Interviewer: The target is the ESX-1 secretion-associated protein EspD from Mycobacteriaceae, possibly one domain of it.
Target sequence: MNVSWDDTPGEPVLDHCTDTSVLSALDMYRPSTFPDEDLVQTALFTAANPSGSVAVTVLLNGQILRVELAPDISMTEAELGAEVVLIASLAQMQARAGIHTIVAALMRLKGHDPAHTASILERNLGFPSPSTLATERVKVLASCHVSDE
Starting nanobody sequence: QVQLVESGGGSVQAGGSLRLSCAASGSLSSFNEVAWFRQAPGKGREGVAVIGQKTYYADAVKGRFTISQDNAKNTLYLQMNSLKPEDTAMYYCAAGFAAINLLNGDLIFFPDYWGQGTQVTVSS

Folding the sequences together gives this model.
Amino acid sequence: MNVSWDDTPGEPVLDHCTDTSVLSALDMYRPSTFPDEDLVQTALFTAANPSGSVAVTVLLNGQILRVELAPDISMTEAELGAEVVLIASLAQMQARAGIHTIVAALMRLKGHDPAHTASILERNLGFPSPSTLATERVKVLASCHVSDE
Amino acid sequence: QVQLVESGGGSVQAGGSLRLSCAASGSLSSFNEVAWFRQAPGKGREGVAVIGQKTYYADAVKGRFTISQDNAKNTLYLQMNSLKPEDTAMYYCAAGFAAINLLNGDLIFFPDYWGQGTQVTVSS
């Protein structure tokens, strides 16, 4: 994967296939005028199935912090396991969309083209846009178990 | 592409009520969270209310404003009661997703789409 943001106004240079490099740049890039500081780095993202009976919370880096299950779930163990996997993947996608938004904002502050930045983030670095997240959310939720209650 | 169109703004005296509506051209249920923001003249845009798995309100409006969503009509609402002059602002509908900061509990909203805004003016 080739990602190019050169150092001239408009485009930074970014090395191929390294999510760690993007995150390290965020940690090291703290302009004195950026008001949100490091609060976003501790952000928690929660997704739930339509009934709310399964909820998964992840950190910005995608690490699962918590899985919450309703006490009266009517799913089989196999159905529940599959649903937890689906909702976890959705929560992790939300976190990646959060990274997309944060990096896009930082690149815009540095004067880079928003459309080019979004293309690199999504197509080259695997950080879905908020629009892609919305589309995928519909697909994931359509696959969830339907409760008779 | 989703379009968000706000309506229901206007002028009202302090203590009055208004109900804002946000009609969406695409499905609002495809977003994890939808929200109302506002911007007073000379100030930054600030969150008012967010609805998704849970509902959140800014402290300044808690108990006076109610956010709700009607998926059948694909419309987001903001019921605003006991209005104060400080509520004077342009009000915007937004769709996207949110996160909660682990350290302080603050809500962080990640917008995908914004409406054009509707003016609310509250006179003394």
């Amino acid at each position: 994967m080739n990602v190019s943001w050169d150092d001239t106004p408009g485009e930074p240079v970014l090395d191929h296939c390294t999510d760690t490099s993007v995150l390290s740049a965020l940690d090291m890039y703290r302009p004195s005028t950026f008001p949100d500081e490091d609060l976003v780095q501790t952000a928690l993202f929660t997704a739930a199935n339509p009934s709310g009976s399964v909820a998964v919370t992840v950190l910005l880096n995608g690490q699962i912090l918590r899985v919450e299950l309703a006490p009266d779930i009517s799913m089989t163990e196999a159905e529940l396991g599959a649903e937890v996997v689906l909702i976890a993947s959705l929560a992790q996608m939300q976190a990646r969309a959060g990274i997309h938004t944060i990096v896009a904002a930082l690149m815009r502050l540095k004067g880079h083209d928003p459309a080019h930045t979004a293309s690199i983030l999504e197509r080259n670095l695997g950080f879905p846009s908020p629009s892609t997240l919305a589309t995928e959310r519909v697909k994931v939720l359509a696959s969830c178990h339907v409760s008779d209650e | 592409q989703v379009q968000l169109v706000e309506s229901g703004g206007g002028s009202v005296q302090a203590g009055g009520s208004l109900r804002l509506s946000c009609a969406a051209s695409g499905s609002l249920s495809s977003f994890n969270e939808v929200a109302w923001f506002r911007q007073a003249p000379g100030k930054g845009r600030e969150g008012v209310a967010v609805i998704g798995q849970k509902t959140y309100y800014a402290d300044a409006v808690k108990g006076r404003f109610t956010i709700s969503q009607d998926n059948a009509k694909n419309t987001l609402y903001l019921q605003m009661n006991s209005l104060k002059p400080e509520d004077t602002a342009m009000y915007y509908c937004a769709a996207g997703f949110a996160a909660i900061n682990l350290l302080n509990g603050d809500l962080i909203f990640f917008p995908d789409y914004w409406g054009q805004g509707t003016q609310v003016t509250v006179s003394s």
The binding labels rest on interface scores from predicted structures, so poses and outcomes alike are computed, not measured. Counting straight along each chain, the binder's F97 lies in CDR3 and packs against F45, A97, G98, P130 and L133 of the target. Assume F to A at position 97 is introduced. Is binding to the target predicted to drop?

Designer: Yes, it's predicted to drop, and by a large margin, so the parent sequence stays as it is. The model no longer settles on a trustworthy pose, which leaves no new contacts to describe. The likely reason is size: alanine is far too small to cover the greasy surface that the phenylalanine ring fills.

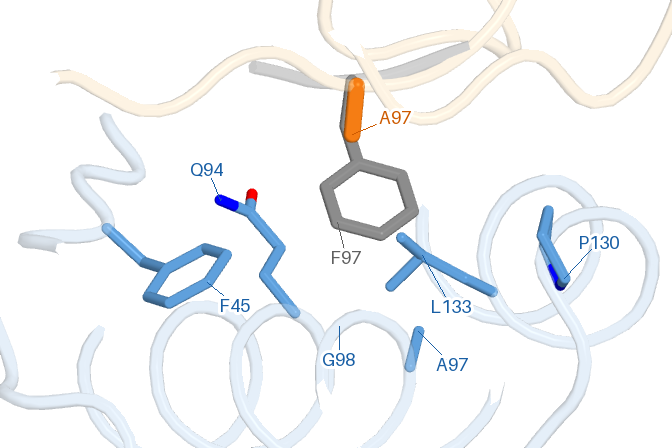
Close-up of F to A at position 97 laid onto the earlier pose, with the old side chain gray, the new one orange, and target residues F45, Q94, A97, G98, P130 and L133 blue. These views use one predicted model apiece and draw its polar contacts as dashes; only those that persist from model to model count as bonds in the text.

Interviewer: Next is CDR1, where the binder's F31 rests on the target's A134. Categorise F to Y at position 31: affinity-enhancing, affinity-reducing, or affinity-neutral.

Designer: Affinity-enhancing, by prediction, and plainly so. This mutant becomes the parent sequence. Y31 still rests on A134, but the pose shifts, and the neighbouring N32 of the binder trades its hydrogen bond to the backbone of the target's T46 for one to Q94. Tyrosine keeps the aromatic ring and adds a polar hydroxyl, which may suit this spot, though the contacts don't prove it.

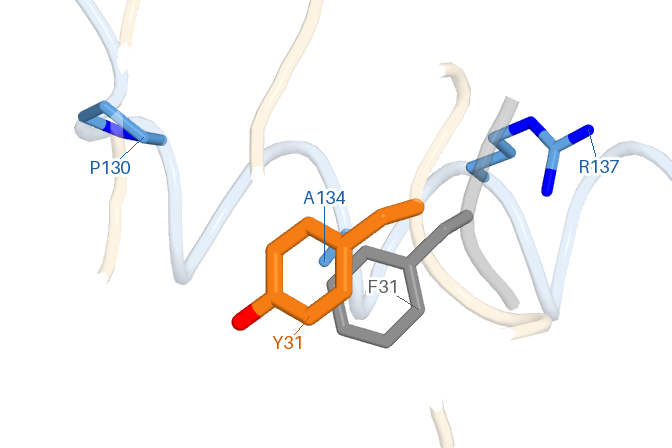
Close-up of F to Y at position 31, with target residues P130, A134 and R137.

Interviewer: Back in CDR3, the binder's A98 only brushes L44 and F45 of the target. What does A to E at position 98 do to the strength of the complex?

Designer: It weakens it badly, according to the prediction, and the parent sequence carries on with A98. The pose moves, E98 retains only a light touch on F45, and the binder's W114 picks up packing on the target's M28. That extra contact evidently doesn't compensate. I'd infer that a larger, charged side chain is a poor match for the hydrophobic L44 and F45.

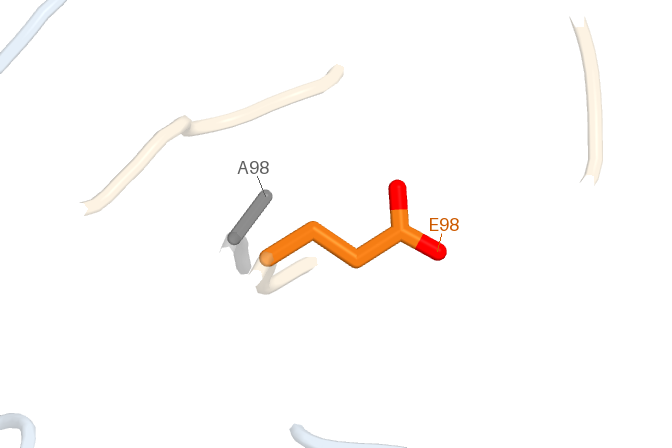
Close-up of A to E at position 98, where no target residue is close enough to be drawn.

Interviewer: F to A at position 97 comes up again, now with Y31 in the parent sequence. F97 has the same partners as before: F45, A97, G98, P130 and L133. Would it be considered an affinity-maturing change here?

Designer: No, it's predicted to erode affinity, again severely, so F97 stays. Once more there is no pose to rely on. The Y31 background doesn't rescue the mutant, which fits the idea that the lost bulk at position 97 is the problem.

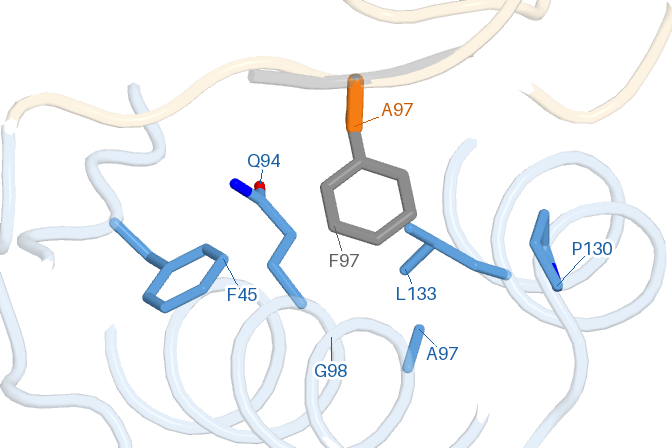
Close-up of F to A at position 97 in the Y31 background, laid onto the earlier pose, with target residues F45, Q94, A97, G98, P130 and L133.

Interviewer: The binder's F110, also in CDR3, packs on F45, G98, T101 and I102 of the target. If F to W at position 110 were adopted, would it be worth keeping for binding purposes?

Designer: No, binding is predicted to decline sharply with it, and the parent sequence is unchanged. The model can't place this mutant with confidence. Tryptophan is aromatic too, so a plausible explanation is that its greater size doesn't fit where phenylalanine does.

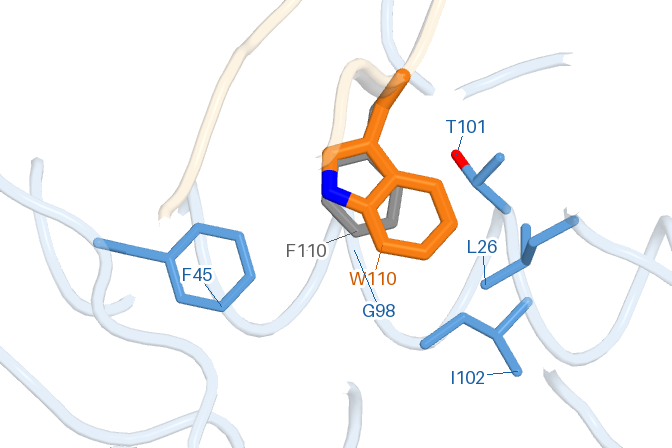
Close-up of F to W at position 110 laid onto the earlier pose, with target residues L26, F45, G98, T101 and I102.

Interviewer: Position 97 can also take a milder change, F to L, which stays hydrophobic. F97 still covers F45, A97, G98, P130 and L133. Up, down, or flat: binding after this substitution?

Designer: Down, on the prediction, clearly but less drastically than with alanine. F97 remains in the parent sequence. The pose shifts, and L97 packs on F45, Q94 and L133 while losing A97, G98 and P130. Elsewhere, the binder's I108 gains packing on the target's A43. Leucine is greasy but smaller and not aromatic, so it probably fills only part of the space.

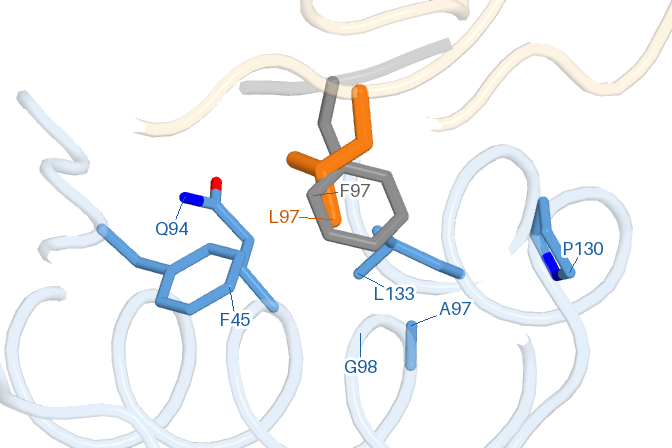
Close-up of F to L at position 97, with target residues F45, Q94, A97, G98, P130 and L133.

Interviewer: In CDR1, the binder's S30 packs on the target's A134. Assume S to T at position 30 is introduced. Is binding predicted to drop?

Designer: Yes, there is a plain predicted drop, so S30 stays. The pose shifts, and T30 holds on to A134 while adding V138. On contacts alone that looks like a gain, so they don't explain the result. It's a useful caution that one more contact needn't mean a better predicted complex.

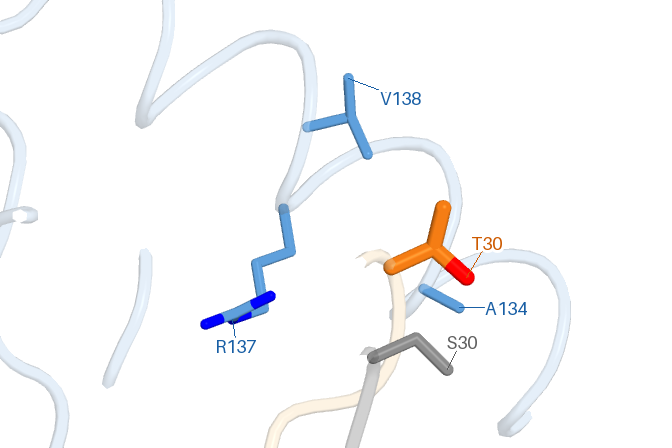
Close-up of S to T at position 30, with target residues A134, R137 and V138.

Interviewer: The binder's F109 in CDR3 has no steady contact with the target at all. Categorise F to I at position 109: affinity-enhancing, affinity-reducing, or affinity-neutral.

Designer: Affinity-reducing, with a large predicted loss, and the parent sequence keeps F109. No dependable pose comes out. Since F109 doesn't hold the target directly, its influence is presumably indirect, perhaps through an aromatic ring that helps the loop keep its shape.

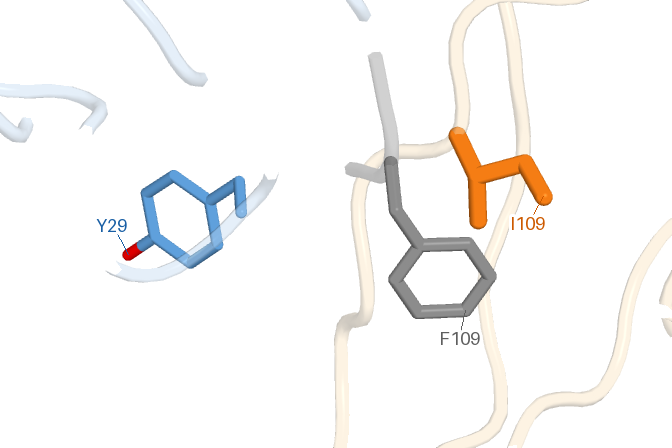
Close-up of F to I at position 109 laid onto the earlier pose, with target residue Y29.

Interviewer: Back to F110, packed on F45, G98, T101 and I102 of the target. What does F to V at position 110 do to the strength of the complex?

Designer: It's predicted to weaken it heavily, so F110 stays in the parent sequence. Again the model offers no convincing pose. Valine is smaller than phenylalanine and tryptophan is larger, and both fail in the predictions, which suggests that this site is demanding about size.

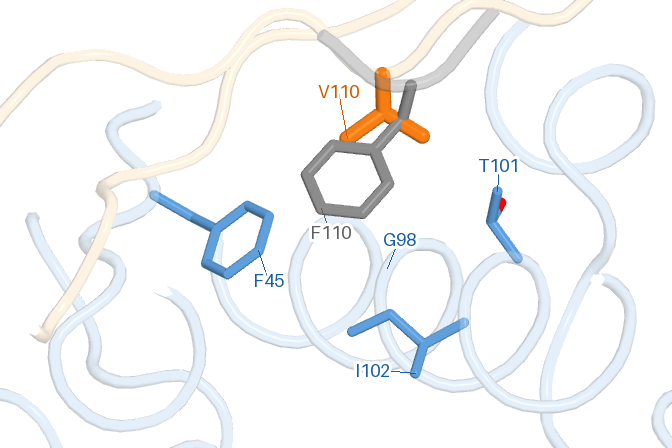
Close-up of F to V at position 110 laid onto the earlier pose, with target residues F45, G98, T101 and I102.

Interviewer: The binder's A99 packs on the target's F45. Would A to L at position 99 be considered an affinity-maturing change?

Designer: No, it's expected to erode affinity, by a wide margin, and A99 is retained. The mutant has no pose worth reading. Leucine is hydrophobic like alanine, so the likelier trouble is its bulk, in a spot where a small side chain already meets F45.

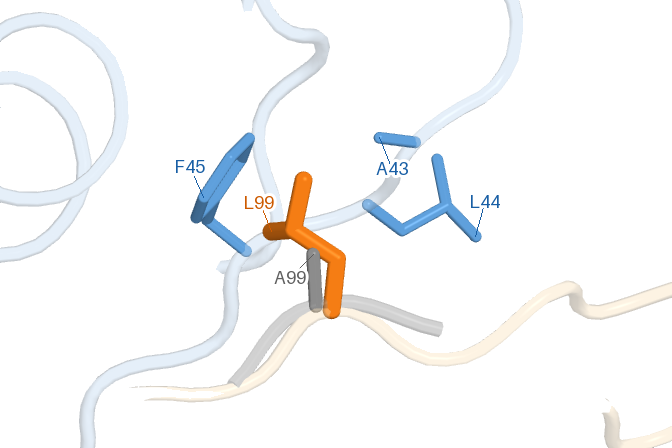
Close-up of A to L at position 99 laid onto the earlier pose, with target residues A43, L44 and F45.

Interviewer: The binder's N104, further along CDR3, makes no steady contact with the target. If N to V at position 104 were adopted, would it be worth keeping for binding purposes?

Designer: Not especially; predicted binding barely changes, and the parent sequence keeps N104. The pose shifts, and V104 comes just within reach of the target's L39. So slight a contact would be expected to contribute little.

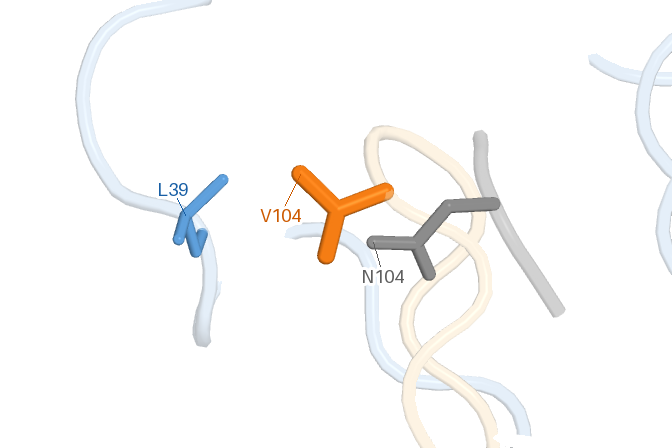
Close-up of N to V at position 104, the old binder laid onto the new pose, with target residue L39.

Interviewer: Position 109 returns, this time with F to Y. F109 still has no steady target contact. Up, down, or flat: binding after this substitution?

Designer: Up, plainly, in the prediction, and this mutant becomes the parent sequence, now carrying both Y31 and Y109. Y109 itself still makes no steady contact. The pose shifts, and the binder's N32 returns to hydrogen bonding with the backbone of T46, giving up its bond to Q94 but packing on that residue. In CDR2, the binder's Q53 now packs on A48. Tyrosine keeps the ring that isoleucine lacks, so an indirect effect is my best inference.

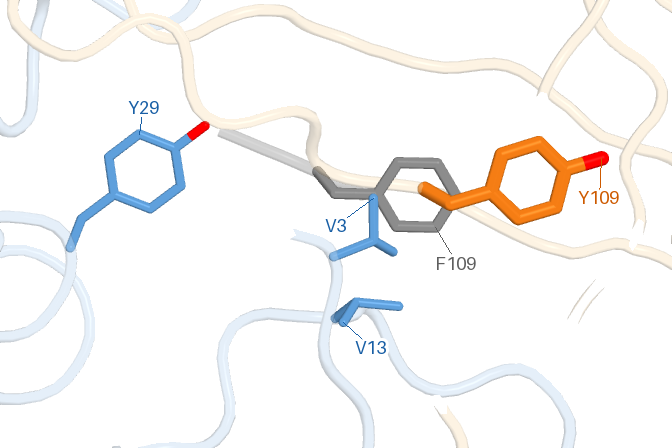
Close-up of F to Y at position 109, with target residues V3, V13 and Y29.

Interviewer: Next door, the binder's I108 packs on the target's Y29. Assume I to F at position 108 is introduced. Is binding predicted to drop?

Designer: Yes, a large drop is predicted, so I108 stays. The pose shifts, yet F108 still packs on Y29, so that contact can't account for the loss. The added bulk may be hard to accommodate, but that's only a possibility.

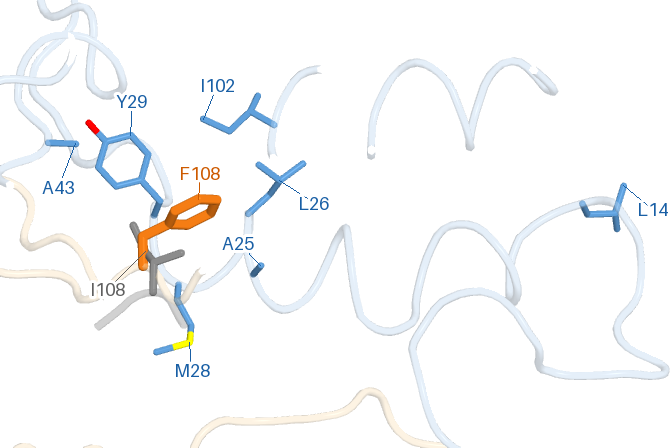
Close-up of I to F at position 108, with target residues L14, A25, L26, M28, Y29, A43 and I102.

Interviewer: The binder's P111 sits near the end of CDR3 and lightly touches the target's P130. Categorise P to Y at position 111: affinity-enhancing, affinity-reducing, or affinity-neutral.

Designer: Affinity-reducing, and strongly so by prediction; P111 remains in the parent sequence. There's no reliable pose to inspect. Tyrosine is much larger than proline, and that may disturb the neighbouring residues that do hold the target.

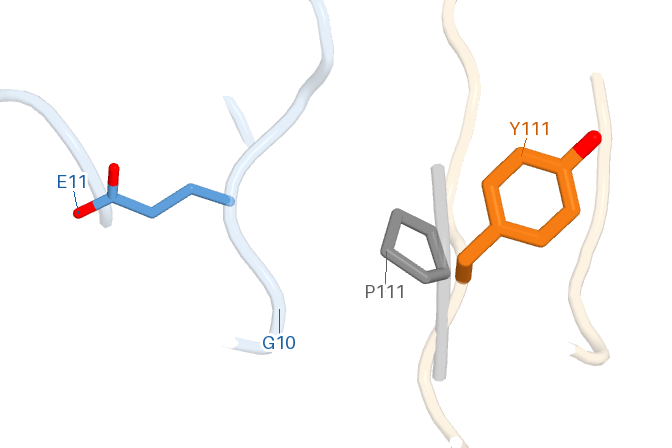
Close-up of P to Y at position 111 laid onto the earlier pose, with target residues G10 and E11.

Interviewer: N104 now sits lightly against the target's P31. What does N to G at position 104 do to the strength of the complex?

Designer: It's predicted to weaken it greatly, so N104 stays. The mutant's pose can't be trusted. Glycine has no side chain, whereas the valine that left binding level does, so some bulk here may matter even without a firm target contact. The two were tried in different parent sequences, though, so the comparison is loose.

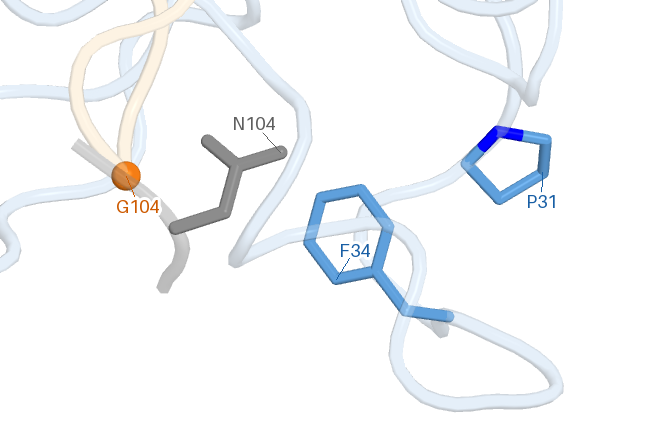
Close-up of N to G at position 104, with target residues P31 and F34.

Interviewer: F to A at position 97 appears once more, in the parent with Y31 and Y109. F97 now packs on Q94 as well as F45, A97, G98, P130 and L133. Would it be considered an affinity-maturing change?

Designer: No, it's predicted to erode affinity, again by a lot, and the parent sequence stands. As in both earlier backgrounds, no confident placement emerges. The small side chain presumably leaves the same hydrophobic surface uncovered.

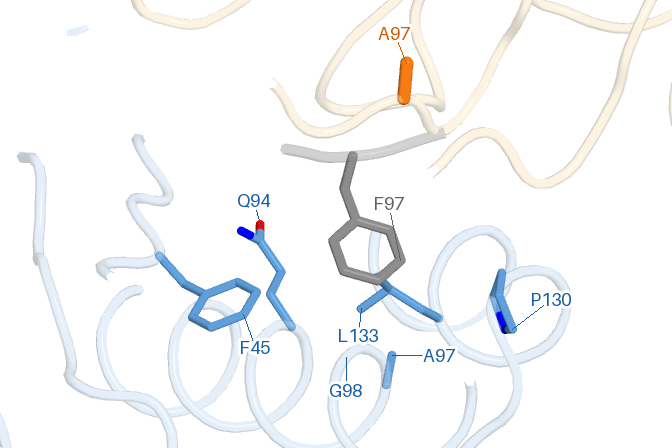
Close-up of F to A at position 97 in the Y31 and Y109 background, laid onto the earlier pose, with target residues F45, Q94, A97, G98, P130 and L133.

Interviewer: Which design stands at the end?

Designer: The one carrying F to Y at position 31 and F to Y at position 109. It's predicted to bind far better than the starting nanobody, with a confidently modelled interface.
Final nanobody sequence: QVQLVESGGGSVQAGGSLRLSCAASGSLSSYNEVAWFRQAPGKGREGVAVIGQKTYYADAVKGRFTISQDNAKNTLYLQMNSLKPEDTAMYYCAAGFAAINLLNGDLIYFPDYWGQGTQVTVSS

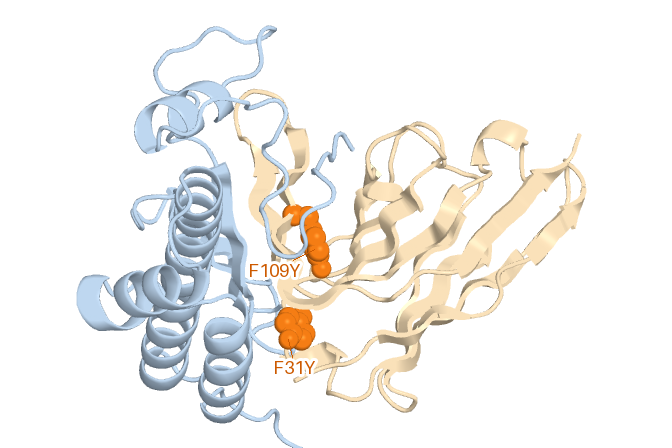
The whole final complex, with the target pale blue, the binder pale orange, and the side chains that differ from the start shown as orange spheres.

Interviewer: So what does this target want from a binder?

Designer: The predictions favor a CDR3 that presents aromatic bulk to a hydrophobic surface. Position 97 wants phenylalanine, over F45, Q94, A97, G98, P130 and L133; leucine falls short and alanine fails every time. Position 110 also wants phenylalanine, against F45, G98, T101 and I102, with neither valine nor tryptophan replacing it.

Around those anchors, the advice is to stay small near F45: alanine at 99 rather than leucine, and alanine at 98 rather than glutamate, where size and charge changed together. Isoleucine at 108 and proline at 111 are best left alone on this evidence. Position 109 favors an aromatic residue, tyrosine over phenylalanine, despite having no steady target contact. Position 104 tolerates valine but not glycine.

In CDR1, tyrosine at 31 and serine at 30 are favored, beside A134. N32 bonds to R137 and the backbone of T46 in the final model, while I100 and L102 pair backbone to backbone with L44 and T42, and D112 bonds to S131. None of those four was varied, so their importance is inferred from contacts alone. What to avoid, then, is shrinking the two phenylalanines, crowding the small residues beside them, or judging a substitution only by the contacts it adds.